Student: The target is the replication termination protein of Bacillus vallismortis: MKEEKRSSTGFLVKQRAFLKLYMITMTEQERLYGLKLLEVLRSEFKEIGFKPNHTEVYRSLHELLDDGILKQIKVKKEGAKLQEVVLYQFKDYEAAKLYKKQLKVELDRCKKLIEKALSDNF

The starting design is an 82-residue minibinder: SLGVNIEGISFDELVDRAVDAIKEVQKEKGYAEIDEFEVMKAGSLYAQALEREDAAALERLEKHSDSPAVREGLREFRRRLQ

A model of the two together, with the target as the first chain:
């Protein structure tokens, strides 16, 4: 099995990595559904004005599926005309935990960089 | 030529417009709500096909996608580009 591709180096965390973190957490909470996905993700950042677009949301979720971290499960909702919806679940929860652990290191570094800039220059 | 004008329209904007057209048709025609990942996938593939001038891929998406909202929405999206 190929090792997962690591995040590219950069000054700050990429938007896609940030969205994947939220998708993993929403999956832990059993609330990552395909219906209204963009609306739900945008609500997480409403007060700070971050508004992910369709392309970034698609790419983020696609990578989690392609990397074997998540899987799609069709479920039926009673009282909604028995319409099938997609629920996202873990295919490899250990890989998801590792992703979050590695991303936390990068987030902690980014936090220190931002705090330093704010302290030194304002 | 595909008979469409995408000059000055970014890839992300093509995707947004394709997704919007699918959702609008779904609402107007009363089709069942669609998993948003699948709608975004269809929009992304259609935008790719437009930039690549891949007429066969455009036709496949317009005629053979599983959802009538996707098929009809993508045809409406192409019409808007003409």
């Amino acid at each position: 099995m190929k090792e997962e591709k690591r995040s590219s180096t950069g000054f700050l965390v990429k938007q896609r990595a940030f969205l994947k973190l939220y998708m993993i957490t929403m999956t832990e909470q059993e609330r990552l559904y395909g219906l209204k996905l963009l609306e739900v993700l945008r609500s997480e950042f409403k007060e700070i004005g971050f508004k992910p677009n369709h392309t970034e949301v698609y790419r983020s979720l696609h990578e989690l599926l392609d990397d074997g971290i998540l899987k799609q499960i069709k479920v039926k909702k009673e009282g909604a005309k028995l319409q099938e919806v997609v629920l996202y679940q873990f295919k490899d929860y250990e890989a998801a935990k590792l992703y979050k652990k590695q991303l936390k290191v990068e987030l902690d570094r980014c936090k220190k960089l931002i705090e330093k800039a704010l302290s030194d220059n304002f | 030529s595909l008979g469409v004008n995408i000059e000055g329209i970014s890839f992300d904007e093509l995707v947004d417009r394709a997704v919007d057209a699918i959702k609008e048709v779904q609402k107007e025609k009363g089709y069942a709500e669609i998993d948003e990942f699948e709608v975004m996938k269809a929009g992304s593939l259609y935008a790719q096909a437009l930039e690549r001038e891949d007429a066969a891929a455009l036709e496949r998406l317009e005629k053979h996608s599983d959802s009538p909202a996707v098929r009809e929405g993508l045809r409406e999206f192409r019409r808007r580009l003409q």

How does it sit on the target?

Tutor: All structures and binding effects here are computed, not measured. From the binder's second helix, Phe37 lies against target Tyr58, Leu61, His62 and Leu65, and Met40 against target His54, Val57 and Tyr58. Binder Lys41 and Ser44 also touch that tyrosine. Binder Glu36 hydrogen-bonds to the backbone of target Gly34, Leu37 and Leu38, while neighbouring Asp35 bonds to target Tyr88. From the first helix, Asp12 bonds to target Asn53 and Thr55, and Asp16 and Val19 meet target His54.

Student: That is our parent sequence, then. Do the binder edits methionine 40 to isoleucine and lysine 41 to glutamate give better affinity?

Tutor: No, predicted affinity is far poorer. Both original residues touch target Tyr58, and the variant has no reliable placement. Branched isoleucine may fit badly where flexible methionine lies, but this trial cannot separate the edits.

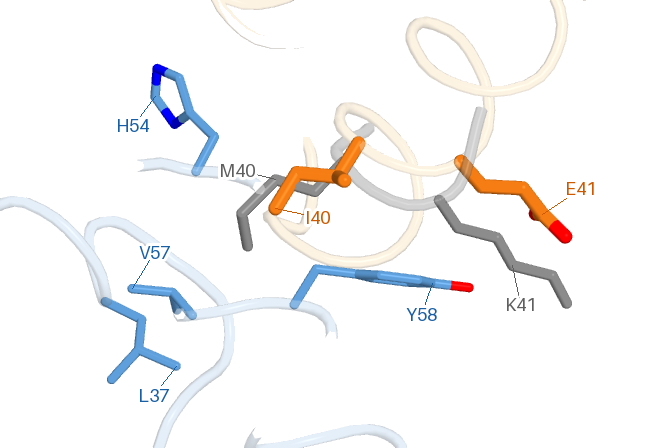
Methionine 40 to isoleucine and lysine 41 to glutamate, with old side chains gray, new ones orange, and target residues including His54, Val57 and Tyr58 blue. Each close-up shows one of several predicted models, with close polar atoms joined by dashes; only those that persist from model to model count as bonds in the text.

Student: Keep, cut or indifferent: glycine 3 to asparagine, valine 19 to histidine and lysine 41 to glutamate?

Tutor: Cut; modelled binding worsens greatly. Binder Gly3, in a loop, has no lasting contact, whereas Val19 rests on target His54. Histidine might crowd that spot, but without a dependable pose the cause stays open.

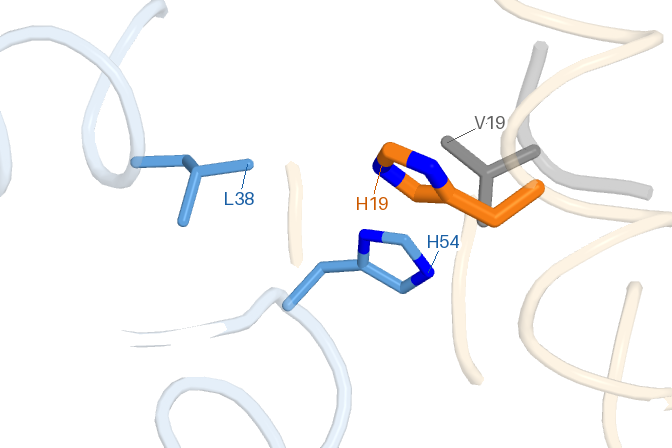
Valine 19 to histidine, with target Leu38 and His54.

Student: True or false: methionine 40 to phenylalanine strengthens binding.

Tutor: False; predicted binding gets much weaker, and docking becomes uncertain. Phenylalanine is also hydrophobic, so the space between target His54, Val57 and Tyr58 probably selects for shape too.

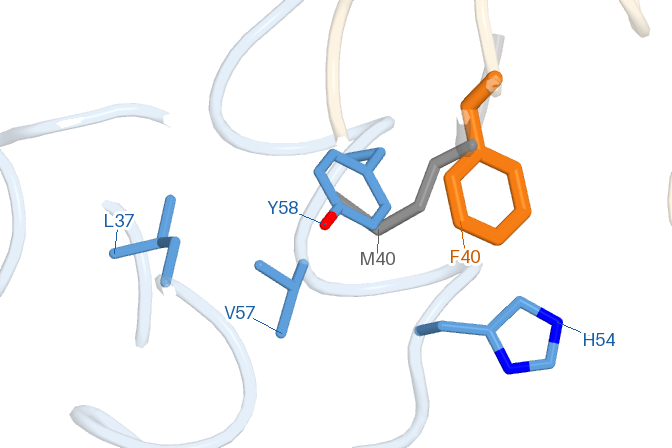
Methionine 40 to phenylalanine, with target His54, Val57 and Tyr58.

Student: If we introduce phenylalanine 37 to methionine, should we expect improvement?

Tutor: No, expect a steep decline, with no settled pose. The ring spans the target helix from Tyr58 to Leu65, and in this parent sequence a slimmer chain apparently cannot replace it.

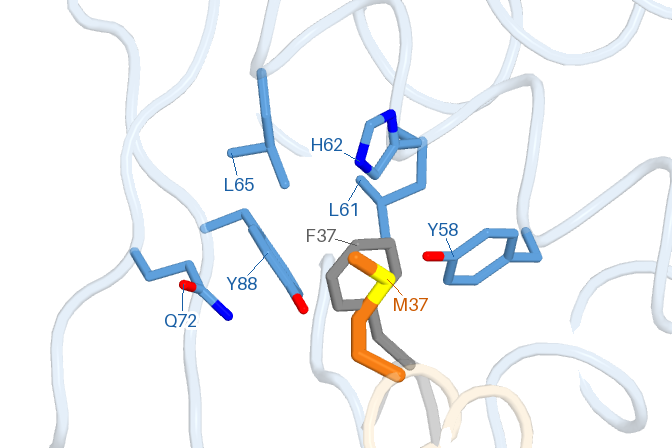
Phenylalanine 37 to methionine, with target Tyr58, Leu61, His62 and Leu65.

Student: Do aspartate 16 to methionine and glutamate 36 to glutamine give better affinity?

Tutor: No, far poorer computed affinity, and no trustworthy placement. Each edit removes a hydrogen-bonding acid, one facing target His54, the other the target backbone at Leu37 and Leu38. Either loss could matter.

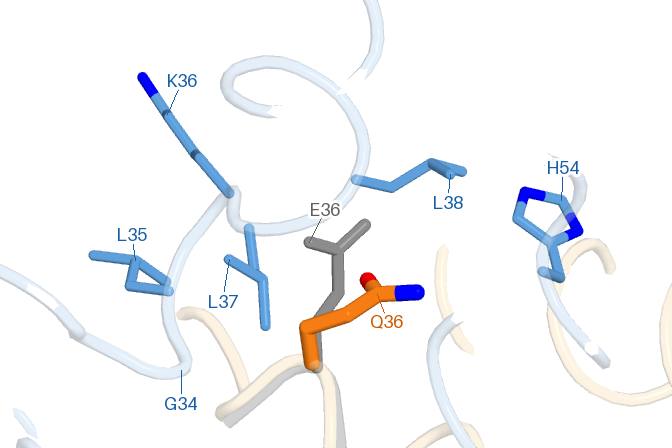
Glutamate 36 to glutamine, with target Gly34 through Leu38.

Student: What is your call on aspartate 35 to valine with methionine 40 to glutamate?

Tutor: Cut; predicted binding worsens sharply, leaving the pose unresolved. Valine cannot reproduce the loop aspartate's hydrogen bond to target Tyr88, and glutamate brings charge to a position beside nonpolar target Val57. Both are plausible costs.

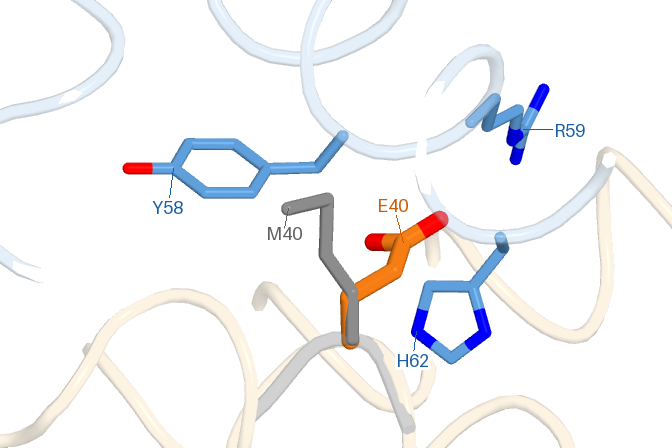
Methionine 40 to glutamate, with target Tyr58, Arg59 and His62, and the old binder laid onto the new pose.

Student: True or false: glutamate 36 to aspartate with phenylalanine 37 to methionine strengthens binding.

Tutor: False; modelled binding is essentially unchanged, so the parent sequence stays. Binder Asp36 preserves the bonds to the target backbone, and Met37 reaches target Tyr58, Leu61 and His62, but not Leu65. Some packing by binder Asp12, Asp35 and Ser44 disappears, while Ala32 meets target Gln83 and Glu33 forms a salt bridge with target Lys36. Since the methionine edit alone fares badly, aspartate appears to compensate, perhaps by shifting how the binder sits.

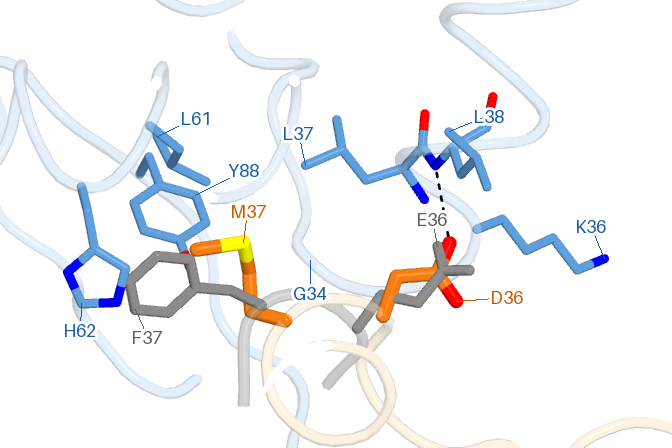
Glutamate 36 to aspartate and phenylalanine 37 to methionine, with target Gly34, Lys36, Leu61 and His62.

Student: Should we expect improvement from aspartate 35 to serine and glutamate 38 to tyrosine?

Tutor: No, expect a large decline. Binder Asp35 lies against target Gly34 and Val86, while Glu38 only grazes target Gln72. The variant's placement is too uncertain to show whether the smaller serine or bulkier tyrosine is responsible.

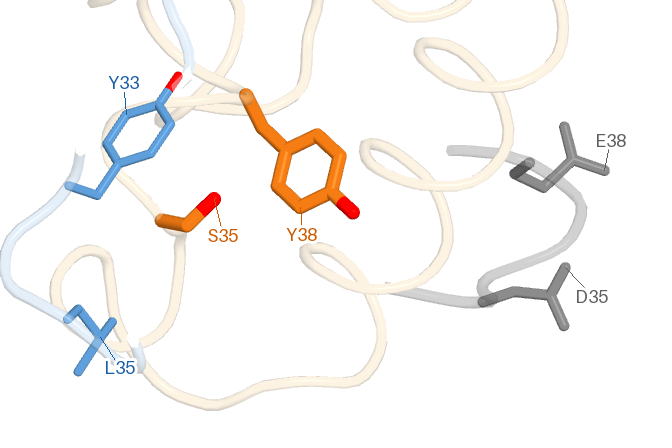
Aspartate 35 to serine and glutamate 38 to tyrosine, with target Tyr33 and Leu35, and the old binder overlaid on the new pose.

Student: Does methionine 40 to histidine give better affinity?

Tutor: No, predicted affinity is much poorer, with no convincing pose. Like phenylalanine, histidine puts a rigid ring here, suggesting that the patch around target Val57 prefers a flexible, nonpolar chain.

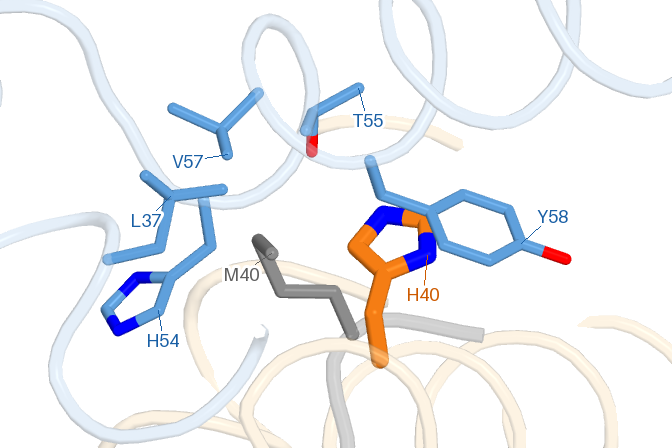
Methionine 40 to histidine, with target His54, Val57 and Tyr58.

Student: Give me a call on aspartate 12 to histidine, aspartate 35 to threonine and phenylalanine 37 to leucine.

Tutor: Cut; computed binding worsens greatly. The edits alter the partners of target Asn53, Thr55 and Tyr88, and remove the ring beside target Leu61. No clear pose emerges, and no single edit can take the blame.

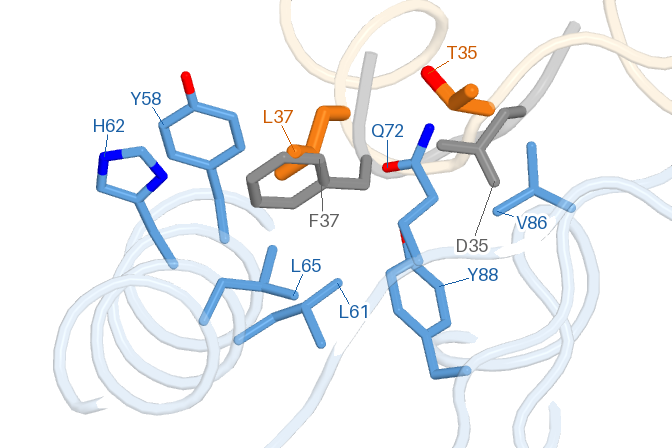
Phenylalanine 37 to leucine and aspartate 35 to threonine, with target Leu61, Leu65, Val86 and Tyr88.

Student: True or false: aspartate 16 to glutamate with serine 44 to tyrosine strengthens binding.

Tutor: True, predicted binding improves greatly, and both edits enter the parent sequence. The longer binder Glu16 keeps the hydrogen bond to target His54, and now also lies against it and bonds to its backbone. Where serine touches only target Tyr58, tyrosine covers target Thr55, Tyr58 and Arg59, hydrogen-bonding to the arginine. Extra reach probably helps, though each edit's share is unknown.

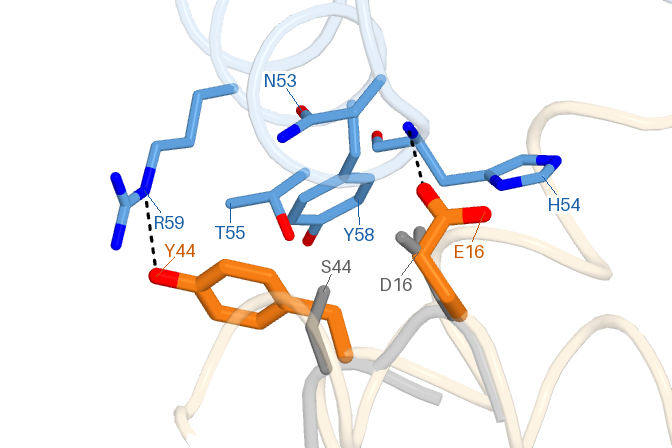
Aspartate 16 to glutamate and serine 44 to tyrosine, with target His54, Thr55, Tyr58 and Arg59.

Student: If we introduce lysine 23 to glutamine, lysine 41 to glutamate and aspartate 66 to proline, should the binder improve?

Tutor: Yes, a slight improvement is expected, and all are carried forward. Binder Glu41 stays against target Tyr58 and adds a hydrogen bond to it. In the first helix, Gln23 loses lysine's bond to target His54, and binder loop position 66 still makes no lasting contact. The new bond may help, but is not tested alone. Glu41 also appears in the first two trials, so those declines may reflect its companion edits or the earlier parent sequence.

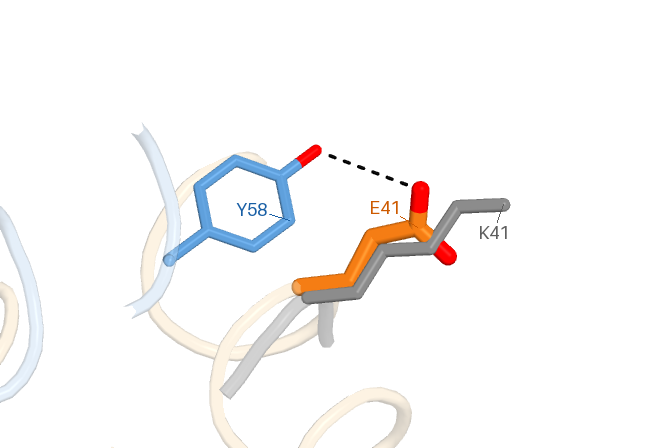
Lysine 41 to glutamate, with target Tyr58.

Student: Does glycine 43 to alanine give better affinity than this parent sequence has?

Tutor: Yes, slightly better predicted affinity, so it is retained. Contacts do not explain this, as neither residue steadily touches the target. Alanine favors helices more than glycine does and may stabilize the binder's second helix.

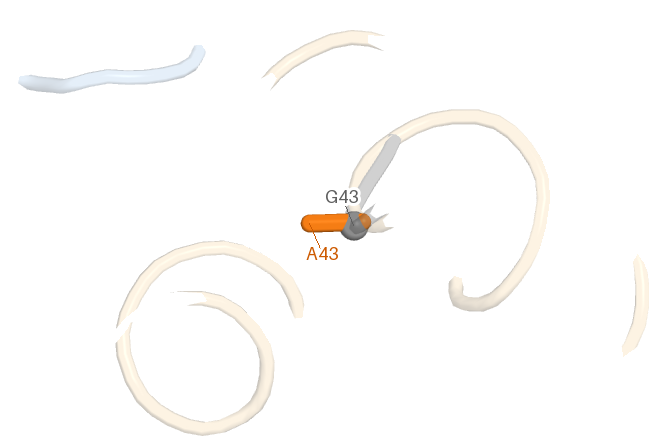
Glycine 43 to alanine, with no target residue near enough to draw.

Student: Keep, cut or indifferent: glutamate 16 to aspartate, isoleucine 34 to leucine and tyrosine 44 to phenylalanine?

Tutor: Indifferent; modelled binding is flat, and the parent sequence stands. Binder Phe44 retains tyrosine's packing without the bond to target Arg59, Asp16 keeps only its hydrogen bond to target His54, and loop residue 34 still just brushes target Leu35. This hints that the ring at 44 matters more than its hydroxyl, although a new salt bridge from binder Glu33 to target Lys36 may offset losses.

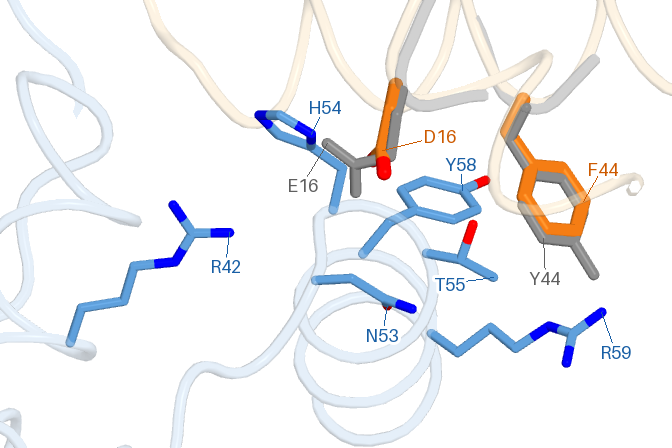
Tyrosine 44 to phenylalanine and glutamate 16 to aspartate, with target His54, Thr55, Tyr58 and Arg59.

Student: True or false: aspartate 35 to methionine with phenylalanine 37 to tyrosine strengthens binding.

Tutor: False; predicted binding gets far weaker, and the placement is doubtful. Methionine may crowd target Gly34 and Val86, or the added hydroxyl may sit poorly near target Leu61 and Leu65.

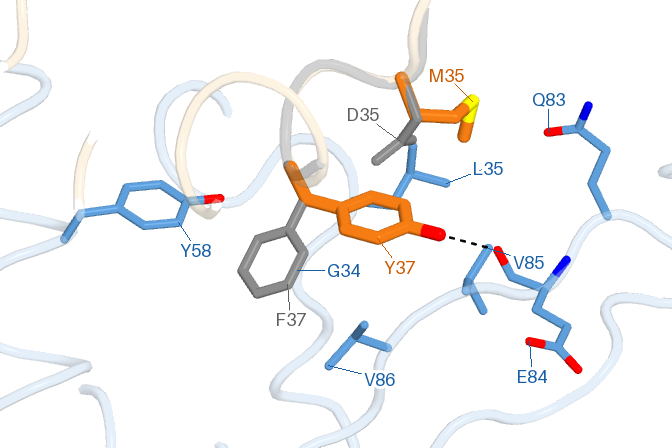
Phenylalanine 37 to tyrosine and aspartate 35 to methionine, with target Gly34, Tyr58 and Val86, and the old binder superimposed on the new pose.

Student: Which design is best overall?

Tutor: The one carrying Glu16, Gln23, Glu41, Ala43, Tyr44 and Pro66, predicted to bind far better than the start, with a confidently modelled interface: SLGVNIEGISFDELVERAVDAIQEVQKEKGYAEIDEFEVMEAAYLYAQALEREDAAALERLEKHSPSPAVREGLREFRRRLQ

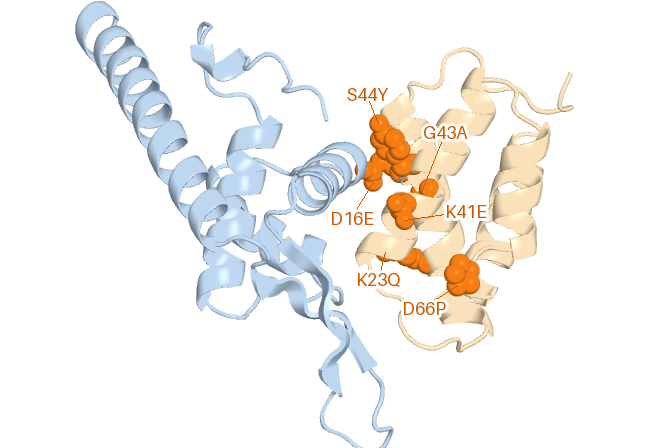
The final complex, with the target pale blue, the binder pale orange, and side chains that differ from the start as orange spheres.

Student: What does this target want from a binder?

Tutor: The predictions favor covering the target helix around Tyr58 with binder Phe37, flexible Met40 and probably an aromatic ring at 44. Around that core, they favor hydrogen-bonding acids: binder Asp12 for target Asn53 and Thr55, an acid at 16 for target His54, another at 36 for the target backbone, and perhaps Glu41 for target Tyr58. Alanine at binder position 43 adds a little.

They disfavor rings at binder position 40, and possibly branching or charge there. Replacing binder Phe37 is risky, breaking even only as methionine alongside Asp36. Every trial replacing binder Asp35 also fares badly, though always with other edits, so keeping it is the cautious choice.